Client: My target is large ribosomal subunit protein uL6, or a domain of it: MRVLQKTESVPIPEGVKVHVNGKRVEVEGPLGKVEKDFSHARRISIRVEGNSVVVETFHATKKDYALVGTIASIINNMIIGVTKGYRYKLKIVYAHFPMSLKVEKDKIIIENFLGERGKRIAGIMPGAKVKIEKDDVIVEGIDLDAVAQTAANIHLATHLRGKRALSPHGREGTGPGILDGIYLYAIEHLK

My starting design is a 63-residue minibinder: MRFKSVEEALNHPAFKELSKVLVEFLKKAFEILQNGFDEEEFIKAWNEYEEKEEKIEDKYENQ

The two are predicted to dock like this:
């Protein structure tokens, strides 16, 4: 079936303000503001109508149809971010070589991973905050993209490739691997 | 997949691809949480991530 028009609406809850200028969307709520630029979506219009953000295209190719949904989802995530926030919790896991993590303004320095003499580094995205509590690495903020990217950077900083790896979920058919690493174990909102 | 340094690994196309698919999973995990957490849906999303991760590693293992 061919669809020439596709429309998605994202409700704006009480306490949230959305400002749209062209394809730049700014969402403000109790926890702060986030902004995202959708200029890459050339055939997609975005506007505020009443208490909703409307994402729409009139020349829906298969790509444009998918982009409408994707952009609507991103805007909804921005609204949730400024109202509830985002937190990932990761666990520091090791068998024999206790890792040392040091949090700096824009990065985390990881030492002694598997006894390695070199350092492993994970970038902290602007808009994300990282706290170390015992064996827990807590990544939080209101910008889902920043928080998720930071959590991914931390996990991947100690990522072991191929058959050396053993995740908490394991790979079927491989022998015992190295479990050491920093792994997601919880997701939650700030509020 | 082998790298000569940590900095080379972080800038390698394989790492950038791995980062993208992991971020997609992490964002999906919150969608699942917000819609009333369904364990089957979470496991499905995790398995999809693992499939993509394995394909990326396989792609670069032969180079």
């Amino acid at each position: 079936m061919r669809v020439l028009q596709k429309t998605e609406s994202v409700p704006i809850p009480e306490g949230v303000k959305v400002h749209v200028n062209g394809k730049r969307v700014e969402v403000e709520g109790p926890l702060g503001k986030v902004e995202k630029d959708f200029s890459h979506a050339r055939r997609i219009s975005i506007r505020v109508e009443g208490n909703s953000v409307v994402v729409e295209t009139f020349h829906a190719t298969k790509k444009d149809y998918a982009l409408v949904g994707t952009i609507a989802s991103i805007i909804n995530n921005m609204i949730i971010g400024v109202t509830k926030g985002y937190r990932y919790k990761l666990k520091i896991v090791y068998a024999h070589f206790p890792m040392s993590l040091k949090v700096e303004k824009d990065k985390i320095i990881i030492e002694n991973f598997l006894g390695e003499r070199g350092k492993r580094i994970a970038g902290i995205m602007p808009g994300a905050k990282v706290k170390i509590e015992k064996d827990d690495v807590i990544v939080e903020g209101i910008d889902l993209d920043a928080v998720a990217q930071t959590a991914a950077n931390i996990h991947l900083a100690t990522h072991l490739r191929g058959k050396r790896a053993l995740s908490p979920h394991g790979r079927e058919g491989t022998g015992p691997g190295i479990l050491d690493g920093i792994y997601l174990y919880a997701i939650e909102h700030l509020k | 997949m082998r790298f000569k340094s940590v900095e080379e690994a972080l800038n390698h196309p394989a790492f950038k691809e791995l980062s993208k698919v992991l971020v997609e999973f992490l964002k999906k995990a919150f969608e699942i949480l917000q819609n009333g957490f369904d364990e089957e849906e979470f496991i499905k999303a995790w398995n999809e991530y693992e499939e993509k991760e394995e394909k990326i590693e396989d792609k670069y293992e032969n180079q």

How does it sit?

Consultant: The structures and binding effects here are all computed, not measured. The binder's second helix makes most of the contact. Its Phe15, Leu18, Leu22, Val23 and Leu26 lie along the target's helical surface from Ala148 to Leu156, and its Phe30 rests on strands around target Tyr88 and Ile187. Binder Lys27 forms a salt bridge with target Asp145, while Glu53 and Glu57 in the third helix reach target loops.

Client: For the first trial, would E61M leave it binding the target any differently?

Consultant: No, essentially no differently, by prediction. Glu61, in the binder's third helix, only grazes target Gly162, whereas methionine lies against target Leu166. That hydrophobic contact brings no clear gain, so the starting design remains the incumbent, our best so far.

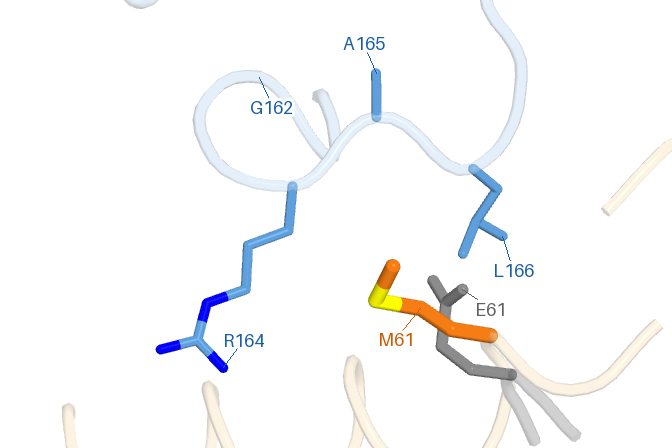
E61M is shown with the old side chain gray, the new one orange, and target Gly162, Arg164, Ala165 and Leu166 blue. Only one of the repeated predictions is pictured each time, with dashes for its possible hydrogen bonds; the text counts only contacts that most of the models share.

Client: Assume F30D is introduced. Is binding predicted to drop?

Consultant: Yes, it's predicted to drop sharply. Binder Phe30 covers a patch including target Tyr86, Tyr88 and Ile187; with aspartate, the binder cannot be placed reliably. A short, charged side chain is probably costly to bury against those rings and nonpolar groups. Phe30 stays.

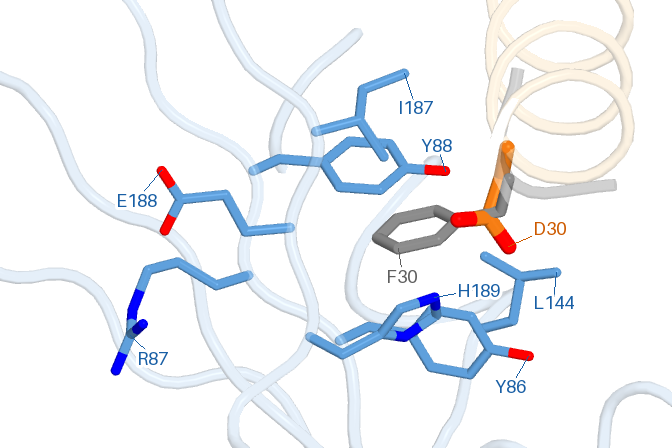
F30D is shown among target Tyr86, Tyr88, Ile187 and His189.

Client: Does the variant with L26Y and Y49L retain less affinity than the incumbent?

Consultant: Yes, it's predicted to retain far less. Binder Leu26 nestles among target Tyr88, Ala148, Ala151, Ala152 and Leu184, while third-helix Tyr49 just brushes target His155. The variant has no trustworthy docked arrangement. Tyrosine may be too bulky for the leucine's niche, but neither swap is isolated. Both are discarded.

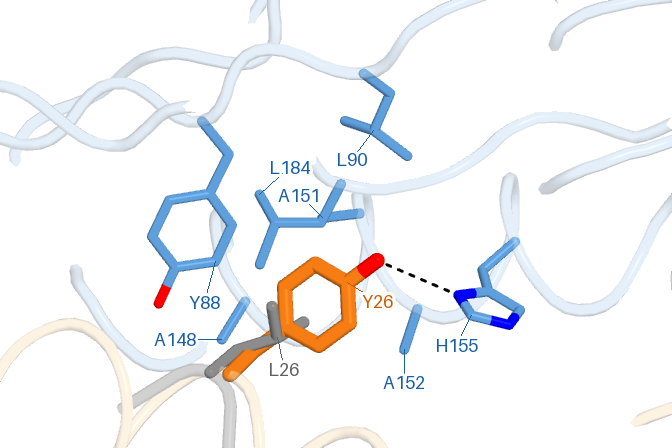
L26Y is shown with target Tyr88, Ala148, Ala151, Ala152 and Leu184.

Client: Can I order W46N without worrying about losing binding?

Consultant: Yes, binding is expected to hold steady. Neither tryptophan nor asparagine at this third-helix position keeps a contact with the target, which fits the level result. The incumbent is unchanged.

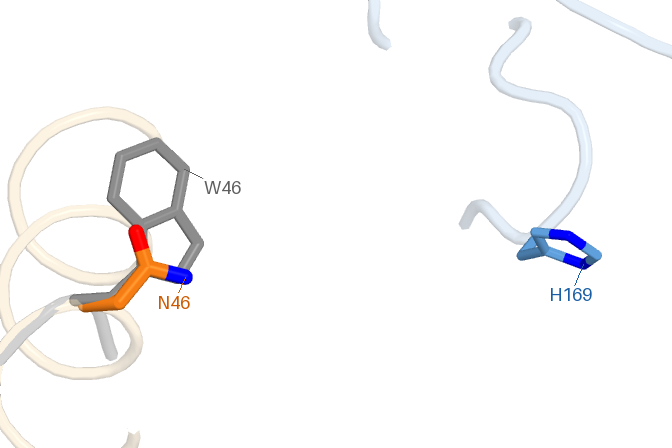
W46N is shown with target His169.

Client: Any binding penalty from L10Q?

Consultant: None; it's a predicted bonus. Leu10, in the binder's first helix, has no lasting target contact, while glutamine lightly touches target Met125 and Asn153. An amide may suit that partly polar edge, though such faint contacts explain little. L10Q joins the incumbent.

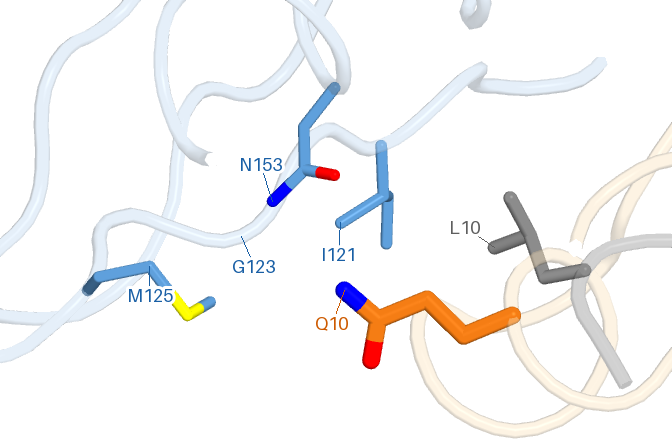
L10Q is shown beside target Ile121, Gly123, Met125 and Asn153.

Client: In which direction do A29V and E53D together push binding?

Consultant: Downward, in the prediction. At second-helix position 29, valine rests against target Ile187, which alanine scarcely reaches. Binder Glu53 hydrogen-bonds to target His159 in the incumbent, and the shorter aspartate loses that bond. Lost reach could outweigh the added packing, but either swap might be responsible. Neither is kept.

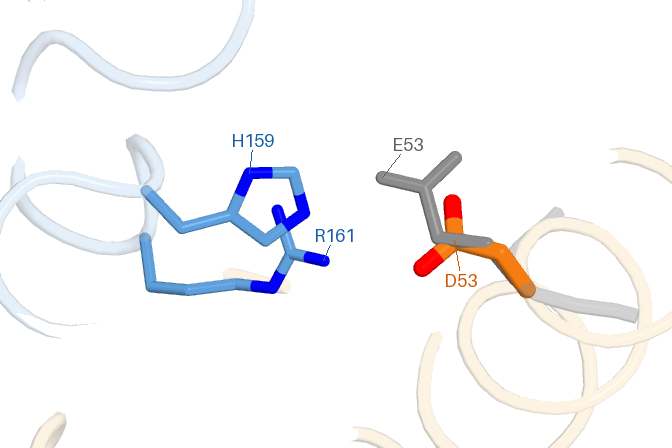
E53D is shown with target His159 and Arg161.

Client: Would F30M with Q34N bind any differently from the incumbent?

Consultant: Yes, more strongly, as modelled. Binder Met30 keeps phenylalanine's contacts with target Tyr86, Tyr88 and Leu144 and gives up the rest. Binder Gln34 leans on target Ile80 and His189; asparagine stays against Ile80 and hydrogen-bonds to target Asn77, Tyr86 and His189.

The binder also shifts. Its Glu31 gains a hydrogen bond to target Asn77 and its Ala14 meets target Arg161, while its Glu53 loses the bond to target His159. A flexible hydrophobe beside a compact amide may let the helix settle better, but the credit belongs to the pair. Both carry forward.

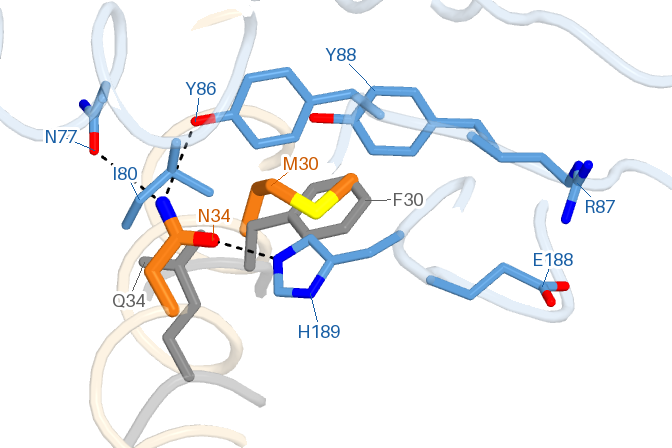
F30M and Q34N are shown with target Asn77, Ile80, Tyr86, Tyr88 and His189.

Client: Suppose F3W goes in. Is binding predicted to drop?

Consultant: No, it's predicted to stay level. Phe3, in the binder's opening loop, has no consistent target partner, and tryptophan merely skims target Arg161. The larger ring apparently finds little to cover, so Phe3 stays.

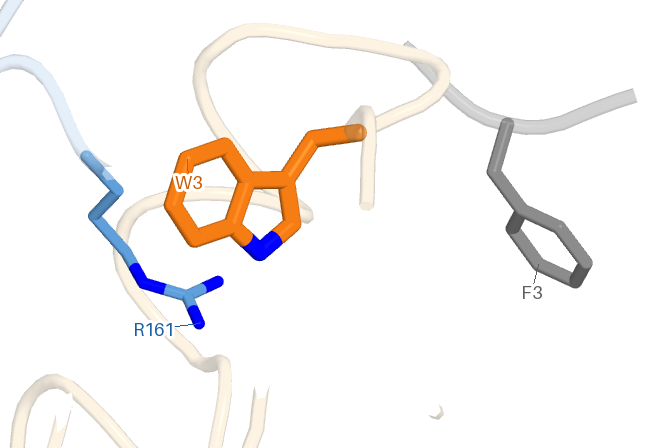
F3W is shown near target Arg161, with the old binder laid onto the new pose.

Client: Does the F15Y variant retain less affinity than the incumbent?

Consultant: No, its predicted affinity is about the same. Binder Phe15 now only brushes target Leu156, and tyrosine sits more fully against it. Binder Met30 picks up target Ile187, but packing is lost between binder Ala14 and target Arg161, and between binder Glu31 and target Asn77. These changes may cancel, and the swap isn't adopted.

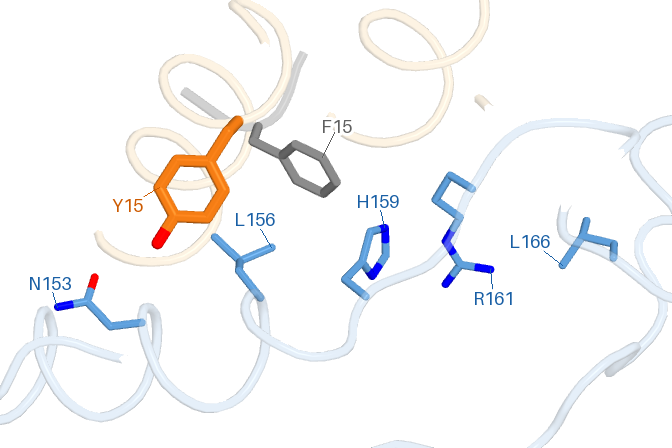
F15Y is shown with target Asn153, Leu156, His159 and Arg161.

Client: Can I order A14F without risking binding?

Consultant: Yes, predicted binding holds steady. Ala14, in the second helix, touches target Arg161, and phenylalanine adds target His159. Meanwhile, binder Glu31 loses its packing against target Asn77. There seems to be room for a ring but no net reward, so Ala14 remains.

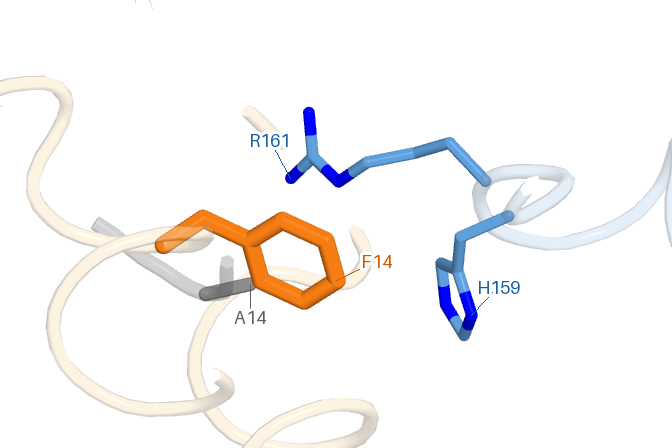
A14F is shown beside target His159 and Arg161.

Client: Any binding penalty from E57D?

Consultant: None predicted, and no bonus either. Both acids at binder position 57 hydrogen-bond to target His159, which may be why shortening is tolerated. Aspartate also meets target Arg161 as binder Ala14 lets go of it, and binder Glu53 comes against target His159. The incumbent keeps Glu57.

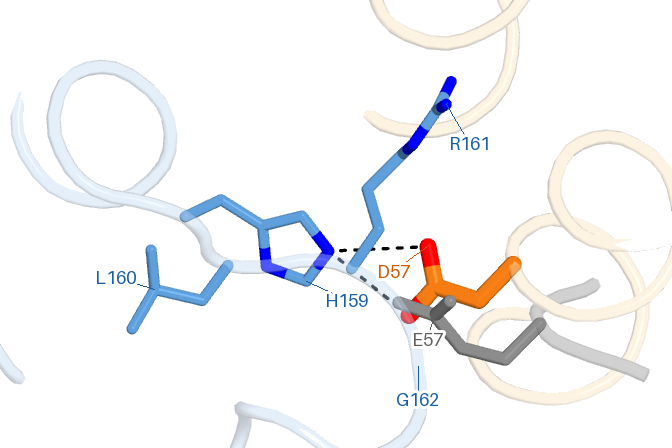
E57D is shown with target His159, Leu160, Arg161 and Gly162.

Client: In which direction do L18F and K27E push binding?

Consultant: Steeply downward, by prediction. Binder Leu18 rests on target Leu156, a contact phenylalanine loses. Binder Lys27 lies along target Leu144 and Ala148 and pairs with Asp145; glutamate only grazes target Tyr88, and the binder moves. Repulsion from Asp145 is plausible, as is a poor fit for the ring, and this trial can't separate them. Both are dropped.

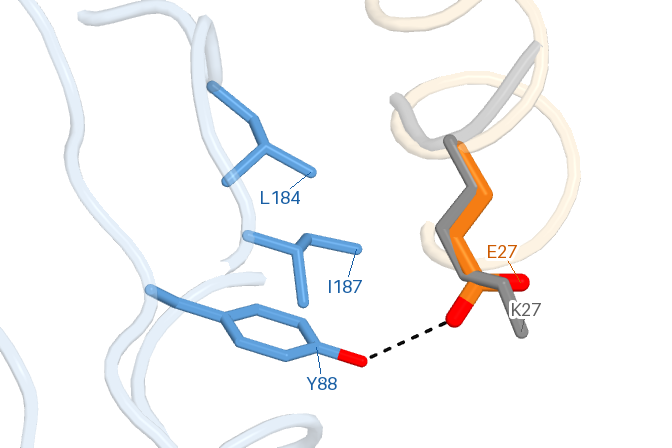
K27E is shown with target Tyr88, Leu184 and Ile187, the old binder overlaid on the new pose.

Client: Would M30Y with E57D bind any differently from the incumbent?

Consultant: Yes, far more weakly, as computed. Binder Tyr30 keeps methionine's partners, adds target Ile187, Glu188 and His189, and hydrogen-bonds to the target backbone at Arg87 and Glu188. Binder Asp57 still bonds to target His159, but binder Glu31 loses its bond to target Asn77.

Since E57D alone is neutral, suspicion falls on tyrosine. Its extra contacts don't explain the decline; perhaps accommodating a rigid ring and its hydroxyl costs more than they return. Neither swap is retained.

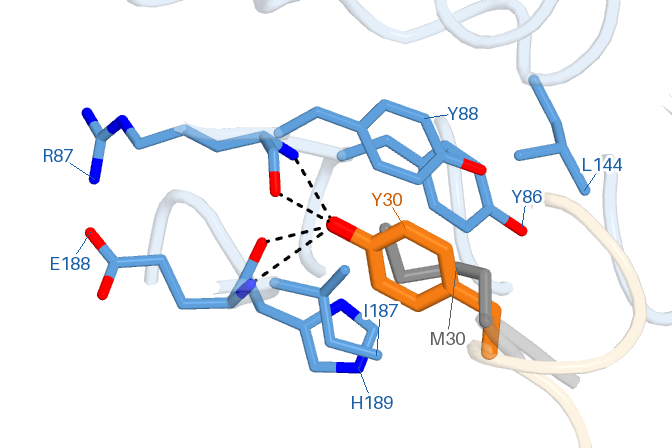
M30Y is shown among target Tyr86, Arg87, Tyr88, Ile187 and Glu188.

Client: Assume L18T and E31Y are introduced. Is binding predicted to drop?

Consultant: Yes, it's predicted to drop. Threonine at binder position 18 trades leucine's packing against target Leu156 for a hydrogen bond to target Arg161. Binder Tyr31 loses glutamate's bond to target Asn77, only skimming it and Ser73. In the third helix, Glu53 gains a salt bridge to target Arg161, while Glu57 loses its bond to target His159. The new polar contacts apparently don't cover the losses, though neither swap can be blamed alone. The incumbent stands.

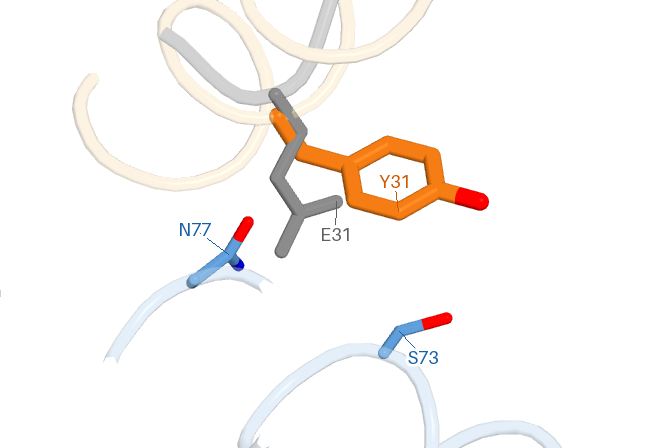
E31Y is shown with target Ser73 and Asn77.

Client: Does the K27I variant retain less affinity?

Consultant: No, it's predicted to retain about the same. Isoleucine loses binder Lys27's salt bridge to target Asp145 but preserves the packing against target Leu144 and Ala148. That suggests the positive charge is dispensable when nonpolar contact remains. With no gain, Lys27 stays.

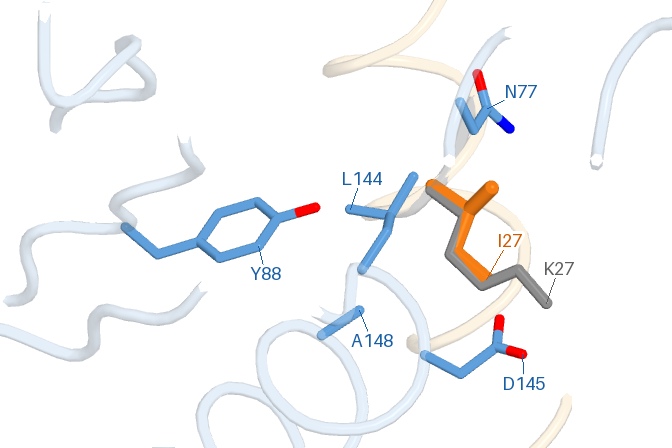
K27I is shown with target Leu144, Asp145 and Ala148.

Client: Can I order A9Q without worrying about losing binding?

Consultant: Yes, binding is expected to improve. Ala9, in the first helix, makes no persistent target contact, whereas glutamine hydrogen-bonds to the backbone of target Ile121 and Gly123. Binder Arg2, Phe3 and Val6 now touch target Arg120, Ile121 and Asp106, respectively. Some contacts go, including binder Asn34's bond to target Asn77, but the longer polar side chain seems to anchor this end of the binder. A9Q is kept.

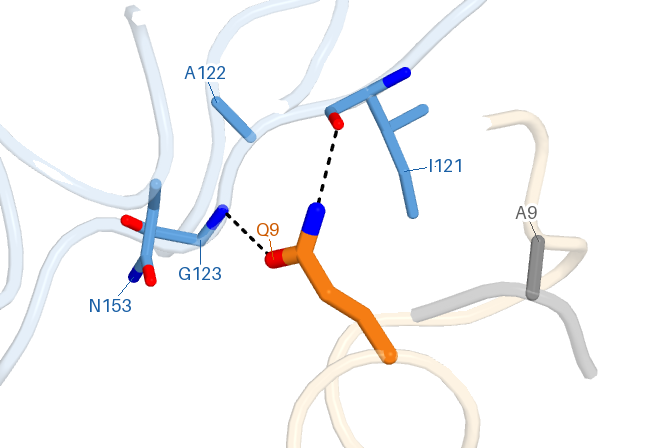
A9Q is shown with target Ile121, Ala122, Gly123 and Asn153, the old binder overlaid on the new pose.

Client: Which design is best overall?

Consultant: The one carrying A9Q, L10Q, F30M and Q34N, predicted to bind far better than the start, with a confidently modelled interface: MRFKSVEEQQNHPAFKELSKVLVEFLKKAMEILNNGFDEEEFIKAWNEYEEKEEKIEDKYENQ

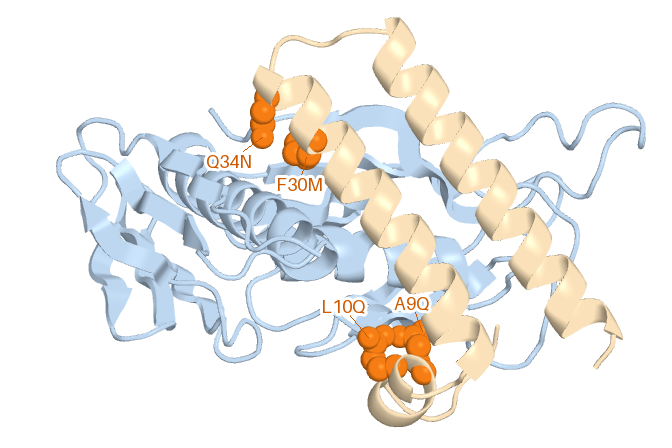
The whole final complex is shown with the target pale blue, the binder pale orange, and side chains that differ from the start as orange spheres.

Client: So what does this target want from a binder?

Consultant: The predictions favor a hydrophobic second-helix face, with Phe15, Leu18, Leu22, Val23 and Leu26 against the target's Ala148 to Leu156 surface. Further along, they favor binder Met30 and Asn34 as a pair: a flexible nonpolar chain against target Tyr86, Tyr88 and Leu144, and a small amide bonding to target His189. In the first helix they favor glutamines, with Gln9 reaching the target backbone and Gln10 bonding to target Asn153 in the final complex.

Binder position 27 accepts lysine or isoleucine, and position 57 either acid. Binder Leu18, Leu26, Glu31 and Glu53 look worth keeping, and an acid at 27 worth avoiding, though that evidence comes from paired swaps. At binder position 30, the predictions disfavor aspartate and probably tyrosine. Bigger rings at binder positions 3, 14 and 15 add contact without improving predicted binding.